A nanobody against a LuxR-type helix-turn-helix domain

An aspartate in a loop was the only acidic residue at the binding site, set beside an asparagine and a patch of largely hydrophobic side chains. The target was an HTH luxR-type domain-containing protein from Bacillaceae, possibly a single domain of it, and the binder was a 122-residue nanobody. No design here was made or assayed, so every structure and binding effect is a prediction.

Target sequence: MITLTPKEQEVLQRIAEDKTNNDISEELGISKRTVEHHISSIIRKLNVDSRVGAVVIAIKIGLLHI

Starting nanobody: QVQLQESGGGLVQAGGSLRLSCAASGNLSNVLLEGWYRQAPGKEREFVAGIYRGGSTAYADSVKGRFTISRDNAKNTVYLQMNSLKPEDTAVYYCAVFKYASSRSREIKDYWGQGTQVTVSS

Structure prediction before any mutation:
């Protein structure tokens, strides 16, 4: 069963809002490297090849609403 | 480019079970996700269950513990076992496939079946 962590969910939501890694880093109070690690984990978990693909699939399966 | 054929719908009493099938044909390269969606009259189509090529699954909260998605790779067929059916499960059920358009593209294409009616009576 695919499960995003709470932090991964927060990061994915901001990707869907077209925010940069710098924006996400500032808003969540985490380093840009940590943001990159979350994005990589999301991409792997959703079996896609990009952050945009991650948003598309997450919407399709109800993990993300916009 | 992908053709999907649902079967197994019908009328069933509350508490009963049904098994839906979705046979896929055509260009099945680069599939990301295969899934089931449903649409009740006057409502938007909603996600029910999905399965990735590696076997990982996802379920809507409303069906967790009652529905099970599975795949027979040899037959290119995805199943939805629906147990403990409720009148709220009444809908047209659609099979869907999401895939990359080609090995060189990150565009995600969706393909849909014609739908099969499931009616759960009190």
């Amino acid at each position: 069963m695919i499960t995003l962590t709470p932090k991964e969910q927060e990061v994915l939501q901001r990707i869907a809002e077209d925010k940069t890694n710098n924006d996400i880093s500032e808003e969540l109070g985490i380093s840009k490297r940590t943001v990159e690690h979350h994005i990589s984990s999301i991409i792997r978990k959703l079996n896609v090849d990009s952050r945009v693909g991650a948003v598309v699939i997450a919407i399709k399966i109800g993990l993300l609403h916009i | 480019q992908v053709q999907l054929q649902e079967s197994g719908g019908g009328l069933v009493q509350a508490g009963g079970s049904l098994r839906l099938s979705c046979a896929a044909s055509g260009n099945l390269s680069n599939v990301l996700l295969e899934g089931w969606y449903r649409q009740a009259p006057g409502k938007e189509r909603e996600f029910v269950a999905g399965i990735y090529r590696g076997g990982s699954t996802a379920y809507a909260d409303s069906v967790k513990g009652r529905f099970t998605i599975s795949r027979d790779n040899a037959k290119n067929t995805v199943y939805l076992q629906m147990n403990s059916l409720k009148p709220e499960d009444t809908a047209v059920y659609y099979c869907a496939v999401f895939k990359y358009a080609s090995s060189r593209s990150r565009e995600i294409k969706d393909y849909w079946g014609q739908g099969t009616q499931v009616t759960v009576s009190s």

Numbering ran sequentially along each chain, without an antibody scheme. At the start, the binder's CDR2 loop lay against the target's N-terminus and Leu46, its framework met target Lys60 and Ile61, and CDR3 reached target Asp49, Val56 and Ile57. Each trial made one swap in the parent sequence, meaning the best design up to that point.

Once p.Ser56Pro was made in CDR2, the binder was predicted to grip the target about as tightly as the parent sequence did. Proline packed against target Ile2 just as serine had, suggesting that this contact needed neither a hydroxyl nor a flexible backbone. Serine stayed.

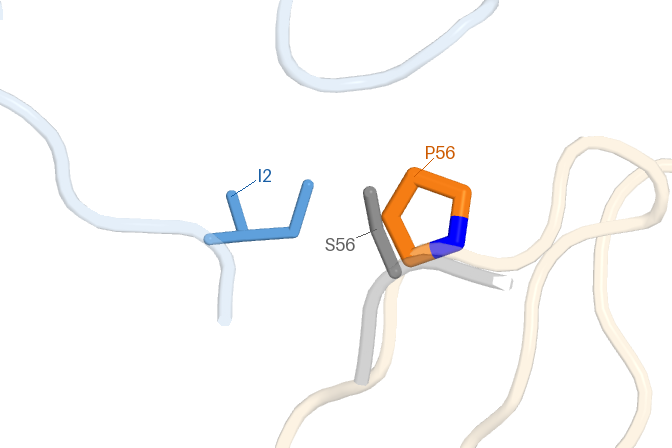
The p.Ser56Pro swap beside target Ile2, with the old side chain in gray, the new one in orange and the target in blue. Throughout, dashed lines are the polar contacts of just the one model drawn; a bond that most other predictions lack is treated as absent in the text.

Introducing p.Tyr100Asp into CDR3 greatly decreased predicted affinity. Tyrosine had packed on target Asp49 and hydrogen-bonded to its backbone, whereas the variant could not be placed on the target with confidence. Aspartate probably lacked the reach, and it would also have set like charges side by side. The swap was dropped.

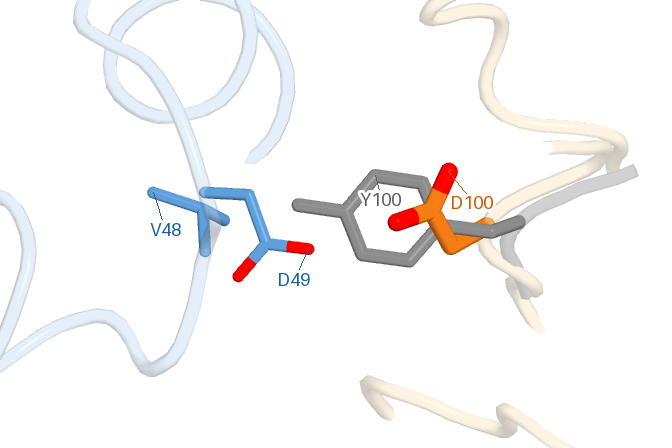
The p.Tyr100Asp variant laid onto the earlier design's pose, near target Val48 and Asp49.

In the computational screen, p.Tyr100Arg was predicted to weaken binding severely. The tyrosine's contacts with target Asp49 again gave way to an uncertain binding mode. A positive charge might seem a natural partner for aspartate, but it apparently could not stand in for a rigid ring with a well-placed hydroxyl. Tyrosine remained.

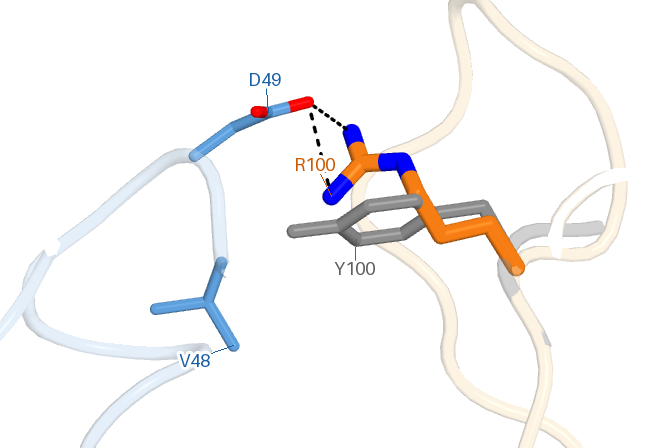
The p.Tyr100Arg swap near target Val48 and Asp49.

Compared with the parent sequence, p.Leu32His in CDR1 was predicted to reduce affinity. Leucine had only grazed target Asn47, Val48 and Ile57. Histidine packed on Asn47 and Ile57 and hydrogen-bonded to the Asn47 backbone, but binder Tyr100 lost its hold on target Asp49. That loss may have outweighed the local gain, and the swap was set aside.

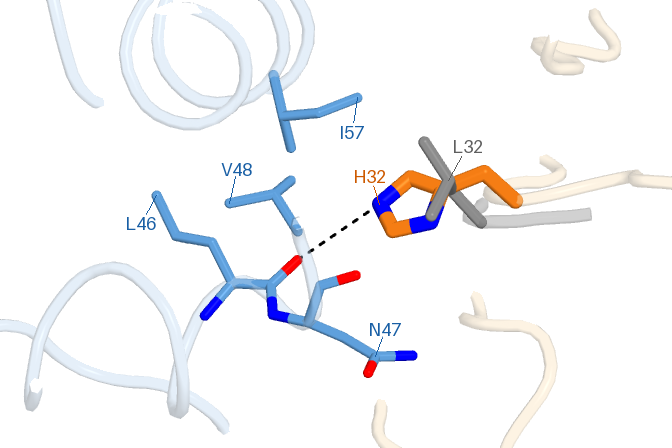
The p.Leu32His swap among target Leu46, Asn47, Val48 and Ile57.

With p.Asp110Asn in CDR3, predicted binding weakened sharply. The aspartate had made no lasting contact with the target, yet replacing it with its neutral amide left no reliable model of the complex. The contacts did not explain this, though the charge may have helped shape the loop. Aspartate stayed.

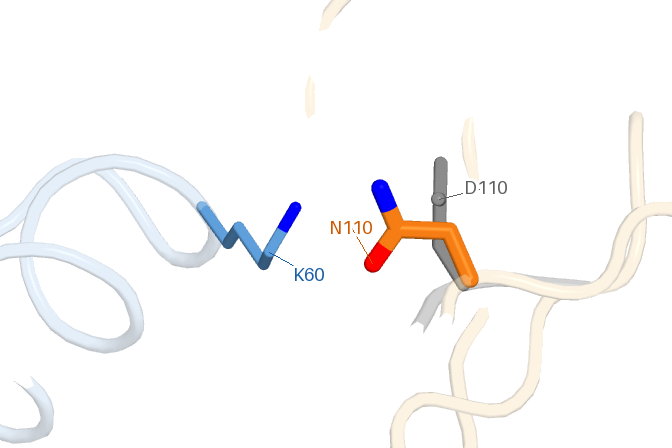
The p.Asp110Asn swap near target Lys60.

Once p.Thr57Ala was made in CDR2, the binder was expected to hold the target about as firmly as before. Threonine had formed a backbone-to-backbone hydrogen bond with target Ile2, while alanine only brushed Met1 and Ile2. That bond therefore seemed to contribute little by itself. The parent sequence was unchanged.

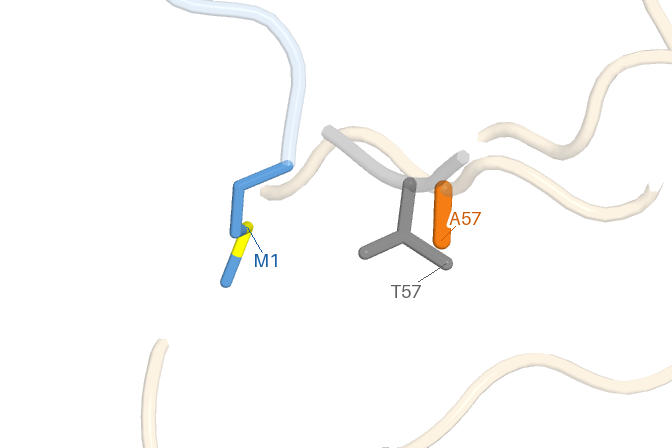
The p.Thr57Ala swap beside target Met1.

Introducing p.Leu32Asn decreased the binder's predicted affinity. In place of leucine's light contacts, asparagine hydrogen-bonded to the backbone of target Asn47 and packed on Ile57, while binder Arg106 stopped packing on target Asp49. As with histidine, a new polar contact here came with a loss at Asp49, and leucine was retained.

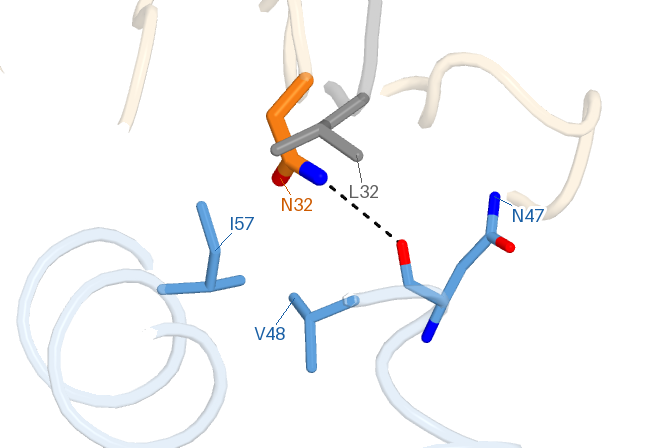
The p.Leu32Asn swap near target Asn47, Val48 and Ile57.

The screen predicted that p.Tyr100Leu would weaken binding considerably. Where tyrosine had engaged target Asp49, leucine yielded no dependable placement of the binder. Hydrophobic bulk alone, without the ring or its hydrogen bonding, seemed insufficient. The swap was discarded.

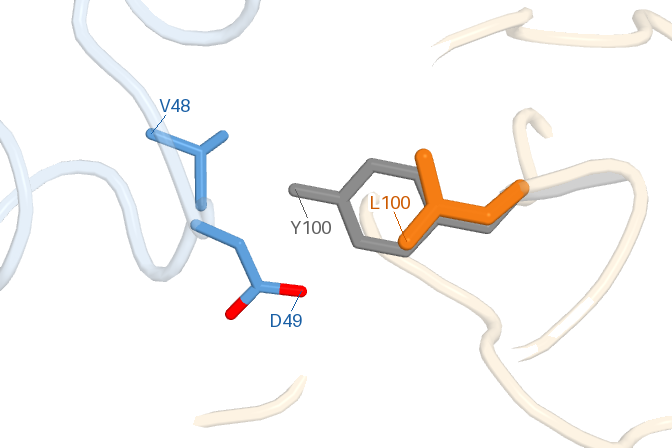
The p.Tyr100Leu swap near target Val48 and Asp49.

Relative to the parent sequence, p.Lys99Ala in CDR3 was predicted to enhance affinity. Neither side chain touched the target consistently, but Arg53 in the binder's CDR2 now packed on target Asn47 and hydrogen-bonded to its side chain and backbone. Removing a long, charged side chain may have let the loops settle differently. This variant became the parent sequence.

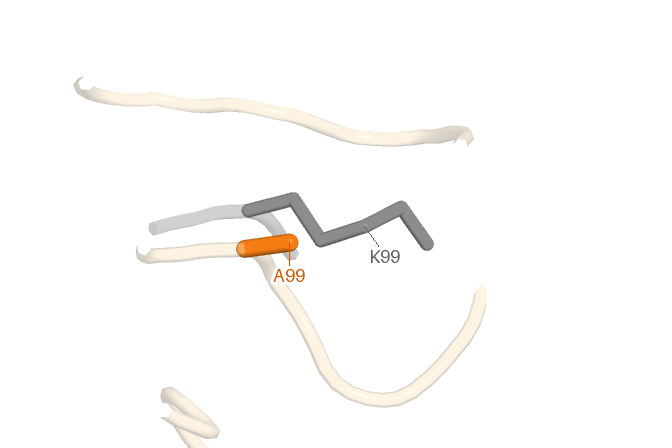
The p.Lys99Ala swap, with no target residue close enough to be drawn.

With p.Leu32Phe, modelled binding fell steeply. In the new parent sequence leucine packed on target Ile57, whereas the phenylalanine variant had no trustworthy docked position. Together with the histidine and asparagine results, this suggested a spot that suited a moderate aliphatic side chain better than a ring or a polar group. Leucine stayed.

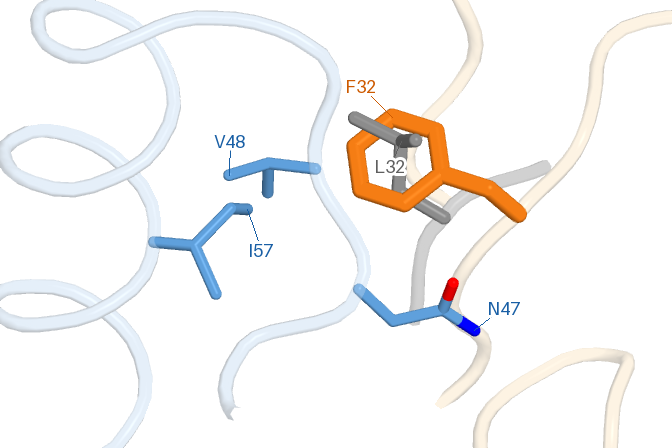
The p.Leu32Phe swap near target Asn47, Val48 and Ile57.

Once p.Arg106Glu was made in CDR3, the binder was predicted to grip more loosely than the parent sequence. Arginine had packed on target Asp49, and glutamate instead hydrogen-bonded to target Ser50. That bond probably could not repay the lost packing and a negative charge near the aspartate. Arginine was kept.

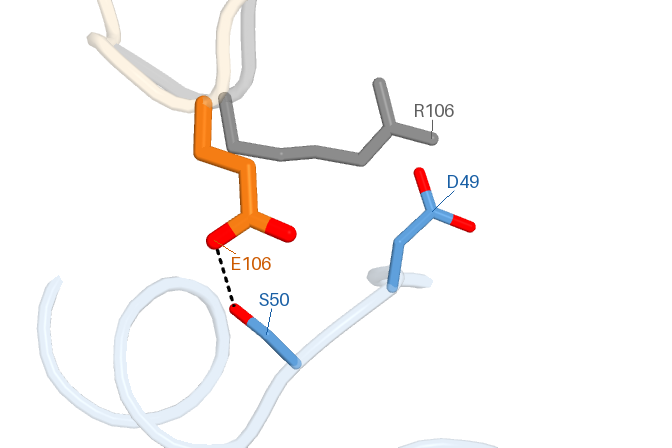
The p.Arg106Glu swap beside target Asp49 and Ser50.

Introducing p.Gly54Leu into CDR2 lowered computed affinity by a wide margin. Both residues made only glancing contact with target Asn47. Next door, however, binder Arg53 lost its packing on Asn47, its hydrogen bond to that residue's backbone and a salt bridge to target Asp49. Glycine's small size or backbone freedom likely let the arginine sit well, and the swap was dropped.

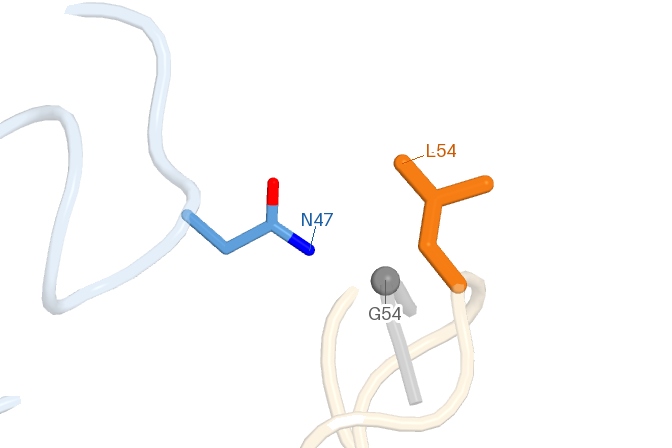
The p.Gly54Leu swap beside target Asn47.

In the screen, p.Tyr52Phe in CDR2 was predicted to strengthen binding. Tyrosine had packed on target Ile2, Leu46 and Asn47 in the parent sequence, and phenylalanine kept those contacts while also reaching Ile57 and Ile61. Shedding a hydroxyl, which is costly to bury without a partner, plausibly helped the ring fit this hydrophobic patch. The swap joined p.Lys99Ala in the parent sequence.

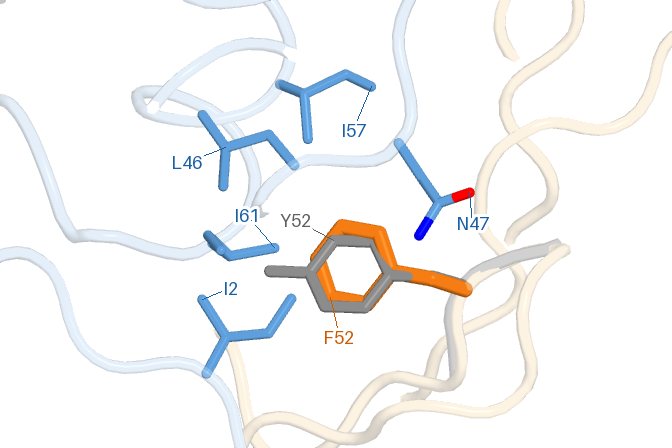
The p.Tyr52Phe swap among target Ile2, Leu46, Asn47, Ile57 and Ile61.

Against that parent sequence, p.Tyr100Val was predicted to reduce affinity. Tyrosine by then packed on target Asp49 and hydrogen-bonded to both its backbone and side chain, while valine scarcely reached it. Binder Arg53 gained a backbone hydrogen bond to target Asn47, but binder Phe52 came off Asn47 and binder Ile108 came off target Ile57. Valine, like the earlier replacements, seemed unable to supply tyrosine's combination of ring and hydroxyl, and was not kept.

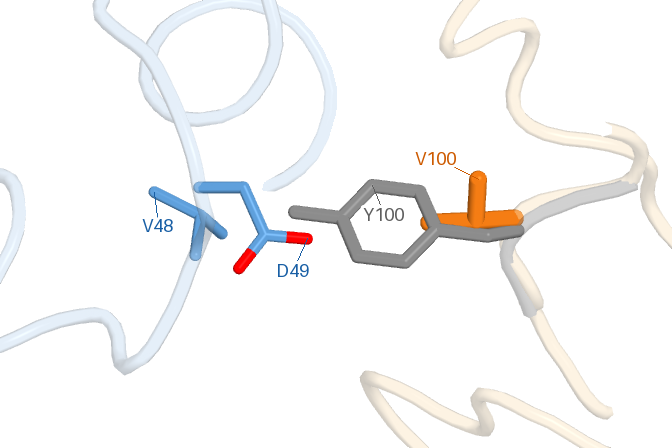
The p.Tyr100Val swap near target Val48 and Asp49.

With p.Glu34Thr in CDR1, predicted binding improved. Neither residue had a persistent target contact, but the backbone of binder Gly54 gained a hydrogen bond to target Asn47. The benefit appeared indirect, perhaps because a smaller, neutral side chain let CDR2 shift. The swap was carried forward.

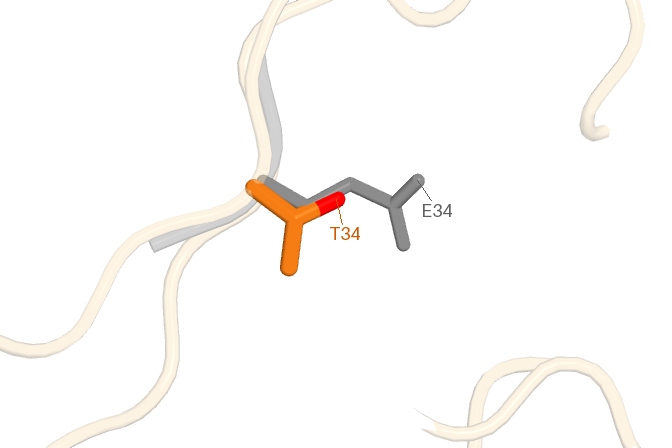
The p.Glu34Thr swap, with no target residue near enough to be shown.

Once p.Ile108Ser was made in CDR3, the binder was predicted to grip far more loosely. Isoleucine had packed on target Val56 and Ile57, whereas serine merely skimmed Val56. Binder Leu33 also lost target Ile57, and binder Gly54 lost its bond to target Asn47. A new salt bridge from binder Asp110 to target Lys60 apparently could not make up for leaving the helix's hydrophobic face poorly covered. Isoleucine stayed.

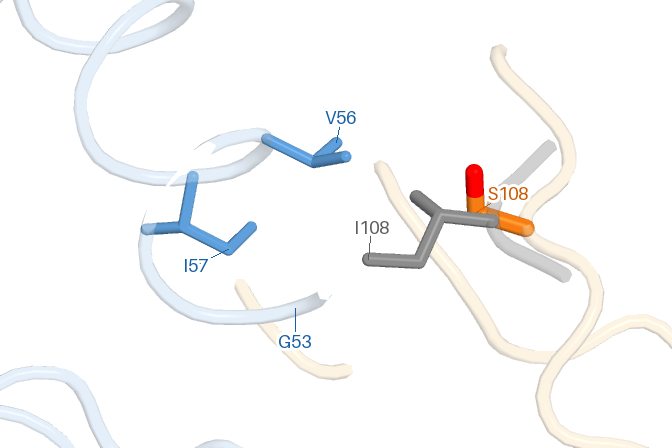
The p.Ile108Ser swap near target Gly53, Val56 and Ile57.

The best design overall was p.Glu34Thr+p.Tyr52Phe+p.Lys99Ala. It was predicted to bind far better than the starting nanobody, with a confidently modelled interface.

Final nanobody: QVQLQESGGGLVQAGGSLRLSCAASGNLSNVLLTGWYRQAPGKEREFVAGIFRGGSTAYADSVKGRFTISRDNAKNTVYLQMNSLKPEDTAVYYCAVFAYASSRSREIKDYWGQGTQVTVSS

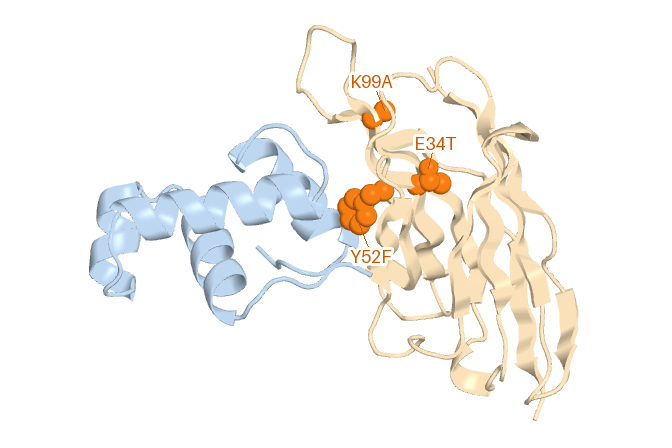
The whole final complex, with the target in pale blue, the binder in pale orange and the side chains that differ from the start as orange spheres.

The predictions favored nonpolar cover for the target's hydrophobic patch: phenylalanine at binder position 52 against Ile2, Leu46 and Ile57, isoleucine at 108 against Val56 and Ile57, and leucine at 32. At the target's Asn47 and Asp49 loop, they favored tyrosine at binder position 100, arginine at 106, and glycine at 54 beside Arg53, which hydrogen-bonded to Asn47 and formed a salt bridge with Asp49. Binder Tyr37, Phe47 and Phe98 met target Lys60 and Ile61, and Leu33 met Ile57, though these positions were never varied.

Away from direct contact, the models preferred small neutral residues at binder positions 34 and 99 and aspartate at 110, while 56 and 57 tolerated the swaps tried. They disfavored acidic side chains facing target Asp49, bulk at binder position 54, a ring or polar group at 32, and new polar contacts gained at the expense of packing on Asp49 or the hydrophobic helix.